A nanobody against an actinomycete thioesterase family protein

The target is a thioesterase family protein from Actinomycetes, or possibly one domain of it: MTPYSFGIVPRYAEIDQQGVVFNGHYLTWFDEACTGLFDHLRVSYADLIAEGVDMQVVHTEIDFRAPVRWREAVRIAVRCAHIGTTSFTLGFTVLGTDAEGIEKARVSGKNVYVVVSTSDWSKRPVPEAVRIALDSVAGQ

The starting binder is a nanobody of 116 residues, numbered sequentially along the chain: QVQLVESGGGLVRTGGSLRLSCAASGSISGNLRFKWYRQAPGLQREWIATIFPSGGTSYASSVEGRFTGSRENEETVYLYLNNLEPEDTAVYYCEVREKGSRPPYWGQGTQVTVSS

Folding the sequences together gives this model.
Amino acid sequence: MTPYSFGIVPRYAEIDQQGVVFNGHYLTWFDEACTGLFDHLRVSYADLIAEGVDMQVVHTEIDFRAPVRWREAVRIAVRCAHIGTTSFTLGFTVLGTDAEGIEKARVSGKNVYVVVSTSDWSKRPVPEAVRIALDSVAGQ
Amino acid sequence: QVQLVESGGGLVRTGGSLRLSCAASGSISGNLRFKWYRQAPGLQREWIATIFPSGGTSYASSVEGRFTGSRENEETVYLYLNNLEPEDTAVYYCEVREKGSRPPYWGQGTQVTVSS
């Protein structure tokens, strides 16, 4: 499987007064990148909801190493760091290209997701379709 | 009620390019997520691209590198089809989903035909 990445260029509304992406917007980008990964892997969110399960972020870590600036095209590499019985962890790396043409990590993130019942919020096993999809992007 | 209109399809030679557009109108709440699908004769409808509210994009492996999605504004997106091959011949559909678990809205489709 080709490593998944999510392409994005910051919009003006996401830029703070210093000309860089405001930190909070990376959470939205990671949410979209997660959804984009599942689209890419042919995992239907609507089907999961119809089966009575959903996924909730229960923990997030973000390291801000360097800024992303207005009009700077970046990609977000997404990896599956861990798959448990009722949870999984995705890692995110926002990659920008420096003046020498070398990609470097600007922001790194990690989200822990727990699968829950839509009816009572109890923990549920990671659905087989999700597990198979995440195995295809498993890494370090 | 949301209405979707796709346009930009047509007949093109192998190696050619097209730009498809999808415009949403009606009672729109904003922050729309647009998806592009295609359906070739005798085959099932295939997801090919998602354009997120942020303008971020995700693609099916079959079109990555050749097709590019972009967001013009909150109601309009484009899909640029480059290096087209006869296997890309299909009706291309736009899908939009509002917040929640509501059923998606679909456009009528636009025909893309790639000749040898």
């Amino acid at each position: 499987m080709t490593p998944y990445s999510f392409g994005i260029v910051p919009r003006y509304a996401e830029i703070d007064q210093q000309g860089v992406v405001f930190n909070g917007h990376y959470l939205t980008w990671f949410d979209e990148a997660c959804t984009g990964l599942f689209d890419h892997l042919r995992v239907s969110y609507a089907d999961l909801i119809a089966e009575g399960v959903d996924m909730q972020v229960v923990h997030t870590e973000i390291d801000f190493r360097a800024p992303v600036r207005w009009r700077e095209a970046v990609r977000i590499a997404v990896r599956c760091a861990h798959i448990g019985t009722t949870s999984f962890t995705l890692g995110f790396t926002v990659l920008g290209t420096d003046a020498e043409g070398i990609e470097k990590a600007r922001v790194s993130g990690k989200n822990v997701y727990v699968v829950v019942s839509t009816s009572d919020w109890s923990k549920r096993p990671v659905p087989e379709a999700v597990r198979i999809a995440l195995d295809s992007v498993a890494g370090q | 009620q949301v209405q979707l209109v796709e346009s930009g399809g047509g007949l093109v030679r192998t190696g050619g390019s097209l730009r498809l557009s999808c415009a949403a109108s009606g009672s729109i709440s904003g922050n729309l997520r647009f998806k592009w699908y295609r359906q070739a004769p005798g085959l099932q409808r295939e997801w090919i691209a998602t354009i997120f509210p942020s303008g971020g994009t995700s693609y099916a492996s079959s079109v990555e590198g050749r097709f590019t999605g972009s967001r013009e504004n909150e109601e309009t997106v484009y899909l640029y089809l480059n290096n087209l091959e006869p296997e890309d011949t299909a009706v291309y559909y736009c899908e939009v989903r509002e917040k929640g678990s509501r059923p998606p809205y679909w456009g009528q489709g636009t025909q893309v035909t790639v000749s040898s």

The site centres on a helical stretch of the target bearing E32, T35, G36, D39 and H40, flanked by F6, I8 and R11. The nanobody initially engages it mostly through CDR2, where F52 rests on target F6, E32, T35 and G36. Target D39 forms a salt bridge with binder K35, accepts a hydrogen bond from T50 and lies against framework W47. All structures and effects described here are computed, and none has been confirmed by experiment. Each variant is compared with its parent, the best design up to that point.

S54D+Y59L alters CDR2, where S54 hydrogen-bonds to target R11 and E32 and the backbone of Y59 to target H40. The pair is expected to reduce affinity sharply. The variant cannot be placed reliably; an aspartate beside the acidic E32 may be repelled, although the two mutations are not separated.

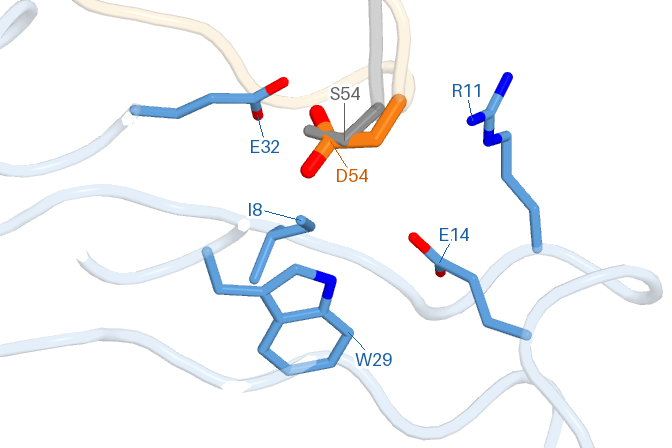
S54D laid onto the parent's pose near target R11, E14 and E32, with the old side chain gray, the new one orange and target residues blue. Each close-up shows one of several predicted models, with close polar atoms joined by dashes; only those that persist from model to model count as bonds in the text.

G56R+T57Y replaces a CDR2 glycine that grazes target F6, G7 and I8, and a threonine whose backbone pairs with that of target G7. The modelled interaction gets stronger, and this variant becomes the parent. R56 lies against I8 and forms salt bridges with target E14 and E32, while Y57 has no lasting contact. The nanobody shifts, giving up some contacts, including that of P53 with target R11, and bringing R97 and G100 of CDR3 to target Y45. The new charge pairing is a likely cause, though both mutations may contribute.

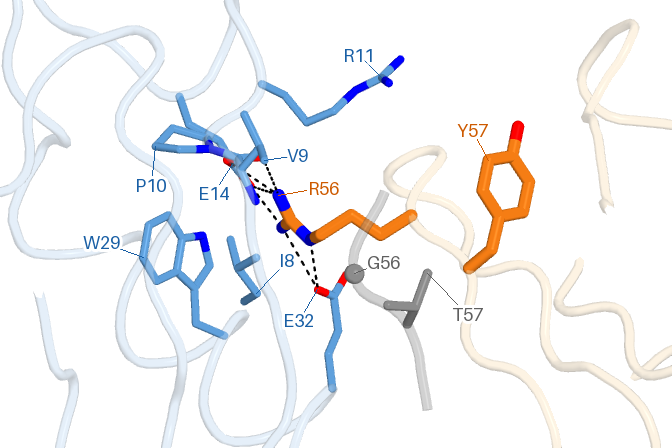
G56R+T57Y with target I8, R11, E14, W29 and E32.

R56E+P103E changes that arginine together with a CDR3 proline that rests on target I49. It is predicted to destabilize the complex severely, and no dependable binding geometry emerges. Both changes look unfavorable, since one puts negative charge beside two glutamates and the other beside a hydrophobic side chain.

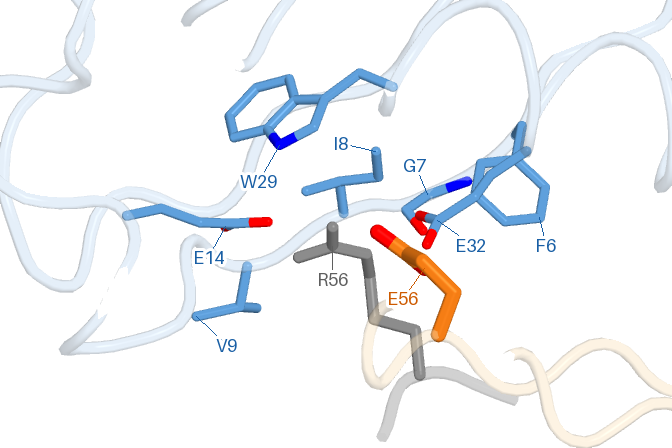
R56E laid onto the parent's pose near target I8, E14 and E32.

In R56L+R97I, the arginines contacting target I8, E14 and E32 and target Y45, respectively, become aliphatic. A large reduction in affinity is expected. The placement is uncertain, but neither new side chain can form a salt bridge or hydrogen bond, which may explain the loss.

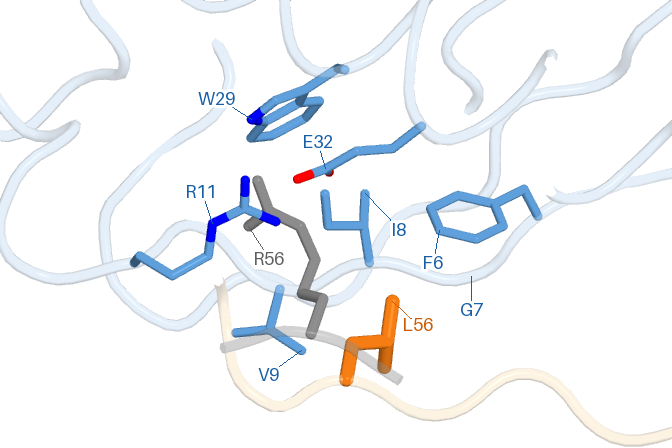
R56L with target F6, I8, W29 and E32.

F52W enlarges the CDR2 ring that sits on target F6, E32 and T35. The modelled interaction gets much weaker. With no trustworthy structure to inspect, the simplest inference is that a space suited to phenylalanine cannot accommodate the larger indole.

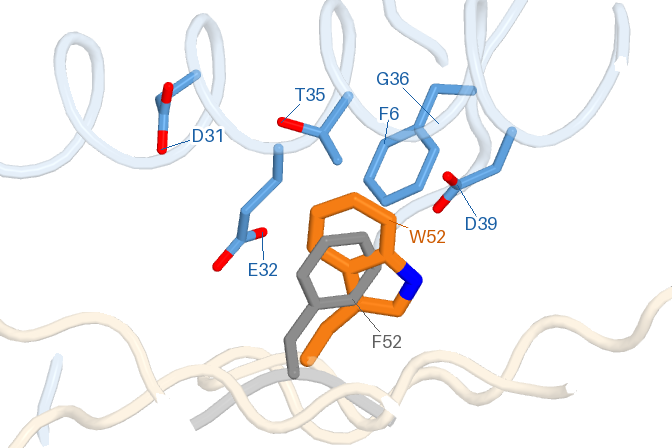
F52W with target F6, E32, T35, G36 and D39.

R56E+P104I reverses the charge facing target E14 and E32 and replaces the CDR3 proline lying on target A46. The complex is predicted to be strongly destabilized, and its arrangement is unresolved. Repulsion at position 56 could suffice, so little can be concluded about P104.

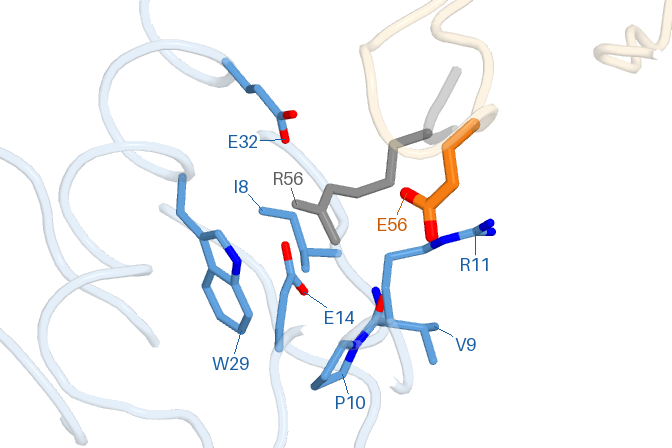
R56E laid onto the parent's pose near target I8, R11, E14 and E32.

G30S+R56Y combines a change at a CDR1 glycine that has no persistent target contact with an aromatic replacement for the salt-bridging arginine. Affinity is expected to fall steeply. The nanobody finds no well-defined position, plausibly because tyrosine offers the target's glutamates no positive charge.

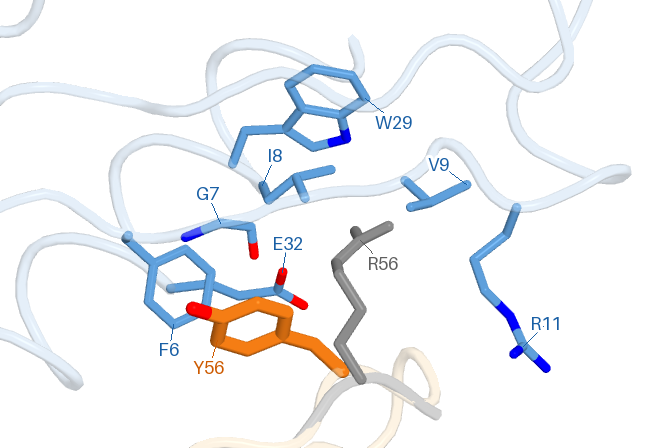
R56Y laid onto the parent's pose near target F6, I8, W29 and E32.

R56K, on its own, keeps a positive charge at the position contacting target I8, E14 and E32. The modelled interaction becomes far weaker, with no reliable docking arrangement. Charge alone thus appears insufficient. Arginine reaches farther than lysine, and its flat guanidinium group donates hydrogen bonds over a wider span, which may let it engage both glutamates.

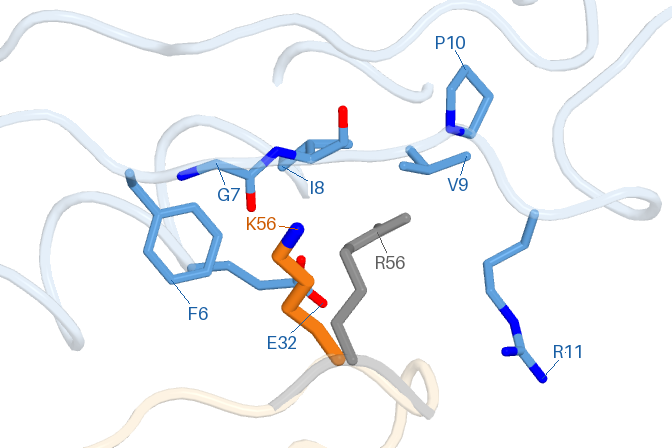
R56K laid onto the parent's pose near target I8, R11 and E32.

R56Y+P103M exchanges the arginine at the target's glutamates for tyrosine and the proline on target I49 for methionine. This is predicted to destabilize the complex greatly. The new contacts cannot be assigned; methionine is a reasonable partner for isoleucine, but any benefit could be masked by the missing salt bridges.

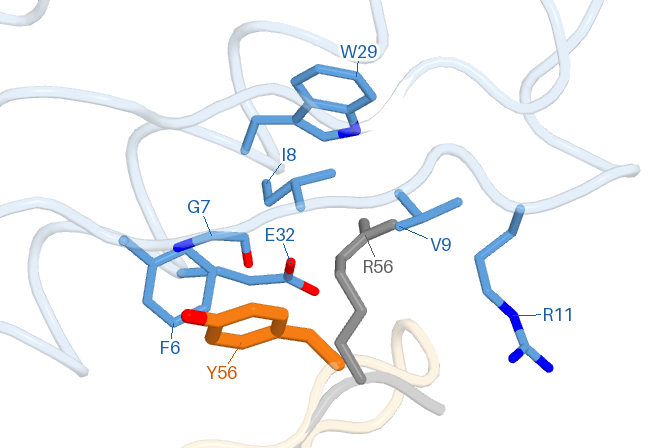
R56Y laid onto the parent's pose near target F6, I8, R11 and E32.

R56Y+S58D joins the same tyrosine substitution to a change at a CDR2 serine that only brushes target F6 and D39. The pair is expected to reduce affinity substantially. Y56 lies on target F6 and I8, while D58 touches F6 and hydrogen-bonds to target Y4 and H40. These contacts apparently cannot offset the loss of the salt bridges and of CDR3 contacts, from G100 to target Y45 and from S101 to target D54 and T118.

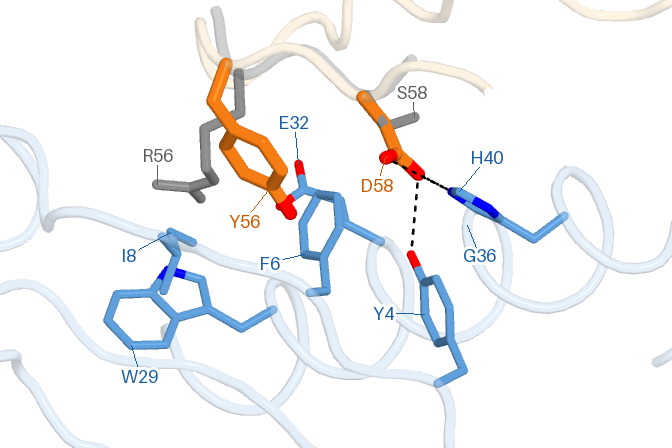
R56Y+S58D with target Y4, F6, I8, E32 and H40.

R56G+P103E removes the side chain that reaches target I8, E14 and E32 and makes the proline on target I49 acidic. The modelled interaction weakens greatly. G56 only skims the target, and E103 holds no contact. The nanobody shifts, recovering the backbone bond from position 57 to target G7 while R97 and G100 leave target Y45, which suggests that R56 helps set the orientation.

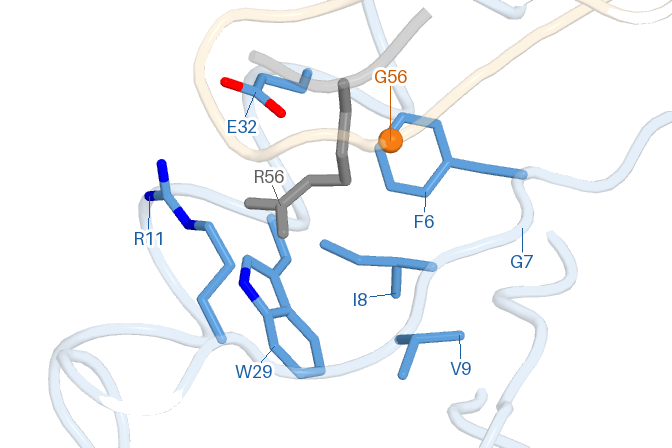
R56G with target F6, G7, I8 and E32.

R56K+G100N puts lysine at the salt-bridging position and replaces the CDR3 glycine whose backbone bonds to target Y45. Severe destabilization is predicted, and the binding geometry is indeterminate. Since R56K alone has a similar effect, the role of the asparagine remains unknown.

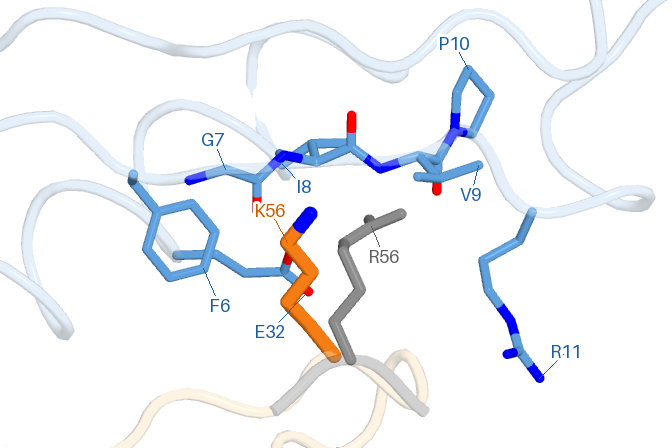
R56K laid onto the parent's pose near target F6, I8, R11 and E32.

With R56G+P104L, the arginine at the target's glutamates reverts to glycine and the proline on target A46 becomes leucine. Expected affinity drops by a wide margin. G56 makes only glancing contact and L104 none that persists. Again the nanobody moves, pairing with target G7 and releasing target Y45, so the shared R56G probably drives the rearrangement.

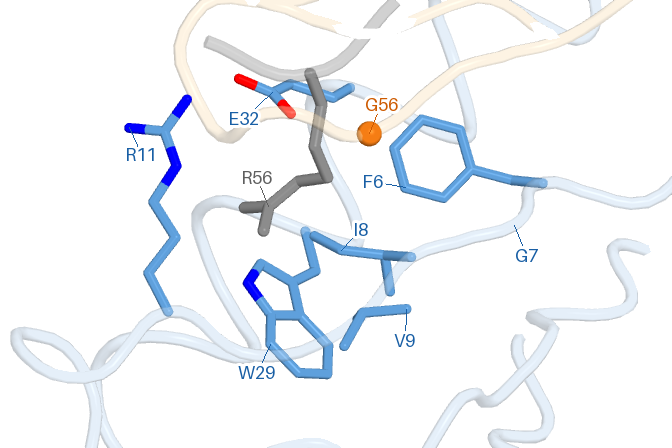
R56G with target G7, I8, W29 and E32.

R33Q neutralizes a CDR1 arginine that forms a salt bridge with target D31. The mutation is expected to enhance affinity and is carried forward. Q33 just grazes target T35, and P104 gains a contact with target Y45. The contacts do not readily explain the gain, but the result suggests that a salt bridge need not be a net benefit.

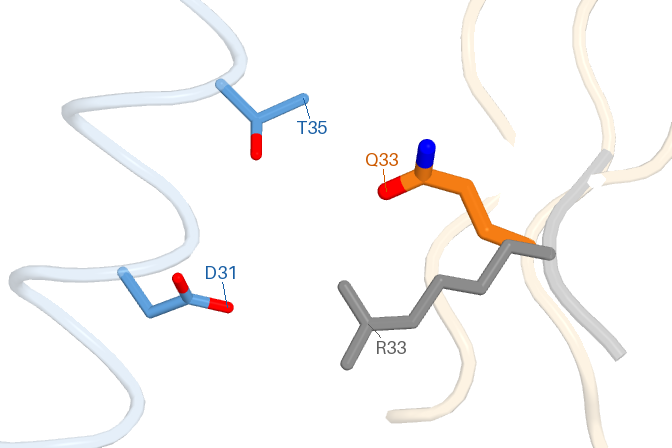
R33Q with target D31 and T35.

R56Y+R97K changes both the arginine at target E14 and E32 and the one that lies against and hydrogen-bonds to target Y45. The new complex is predicted to be much less stable. Y56 fits against target I8, R11 and E14, with hydrogen bonds to E14 and the backbone of V9 and R11. K97 still touches Y45 but loses the hydrogen bond. Even a well-connected tyrosine seems a poor substitute for the charge pairing, though R97K may share the cost.

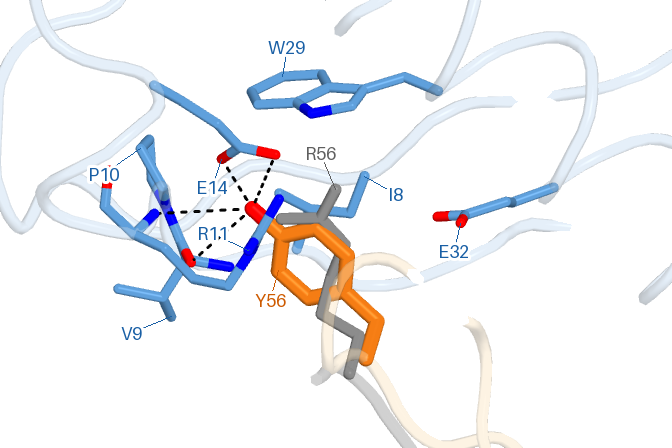
R56Y with target I8, V9, R11, E14 and E32.

S54T+Y59L adds a methyl group to the serine bonded to target R11 and E32 and replaces a tyrosine that now has no stable contact. The modelled interaction strengthens, making this the new parent. T54 keeps both bonds and also nestles against R11, L59 stays clear of the target, and P104 loses its contact with target Y45. Threonine probably helps by adding surface while retaining the hydroxyl. Y59L also accompanied S54D, which points to the aspartate as the earlier liability, although the parents differ.

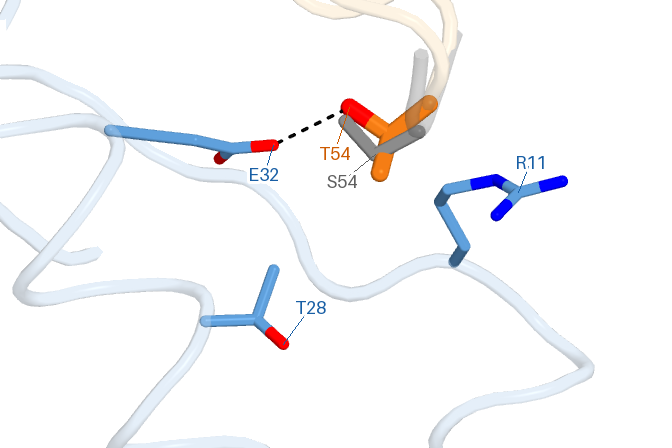
S54T with target R11, T28 and E32.

R56Y is next made alone, at an arginine that now lies against target R11 as well as I8 and still pairs with E14 and E32. It is predicted to destabilize the complex profoundly, leaving no credible placement. The tyrosine could therefore account by itself for the losses in the double variants containing it.

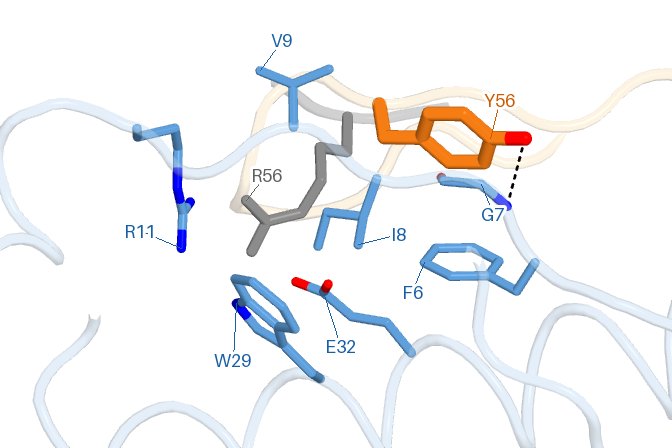
R56Y with target F6, I8, R11, W29 and E32.

R56G+Y57T restores the starting residues in place of that arginine and a tyrosine that lightly touches target F6. The reversion is expected to reduce affinity. G56 makes only faint contacts, T57 regains its backbone bond to target G7, and the nanobody shifts, parting R97 from target Y45 and S101 from target D54. The loss is milder than for the other R56G variants, perhaps because threonine suits this orientation or the CDR3 prolines are intact, though the parent also differs.

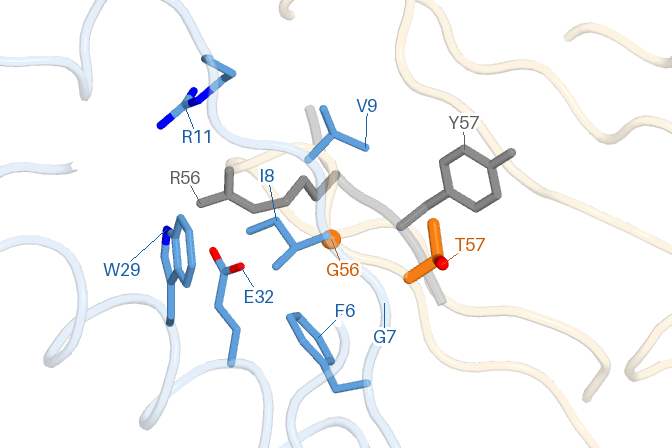
R56G+Y57T with target F6, G7, I8 and E32.

The best design carries R33Q+S54T+G56R+T57Y+Y59L. Its interface is modelled with confidence, and it is expected to have much higher affinity than the starting nanobody: QVQLVESGGGLVRTGGSLRLSCAASGSISGNLQFKWYRQAPGLQREWIATIFPTGRYSLASSVEGRFTGSRENEETVYLYLNNLEPEDTAVYYCEVREKGSRPPYWGQGTQVTVSS

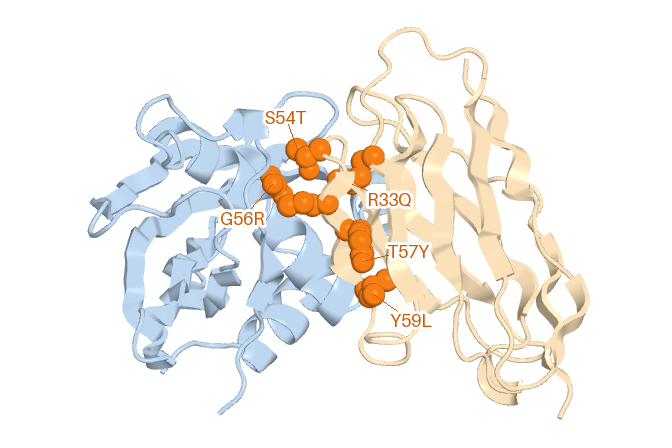
The final complex, with the target pale blue, the binder pale orange and the side chains that differ from the start shown as orange spheres.

For this target, the predictions favor above all an arginine at binder position 56, lying along target I8 and R11 and pairing with E14 and E32. Lysine and tyrosine each fail as single replacements, and no variant with glutamate, leucine or glycine there matches its parent. Nearby, they favor phenylalanine over tryptophan at 52, against target F6, E32 and T35, and a small hydroxyl-bearing residue at 54, preferably threonine and probably not an acid. At 33, neutral glutamine is preferred to arginine.

The other contacts are less firmly tested. Binder K35, W47 and T50 surround target D39, and S58 rests on target F6, but the first three are never mutated. In CDR3, R97 meets target Y45, S101 bonds to target D54, and P103 and P104 cover target I49 and A46. CDR3 mutations always coincide with loss of R56, so keeping these residues is prudent rather than proven necessary. The changes the predictions most consistently disfavor are those that give up arginine's hold on the two glutamates, even in return for new hydrogen bonds.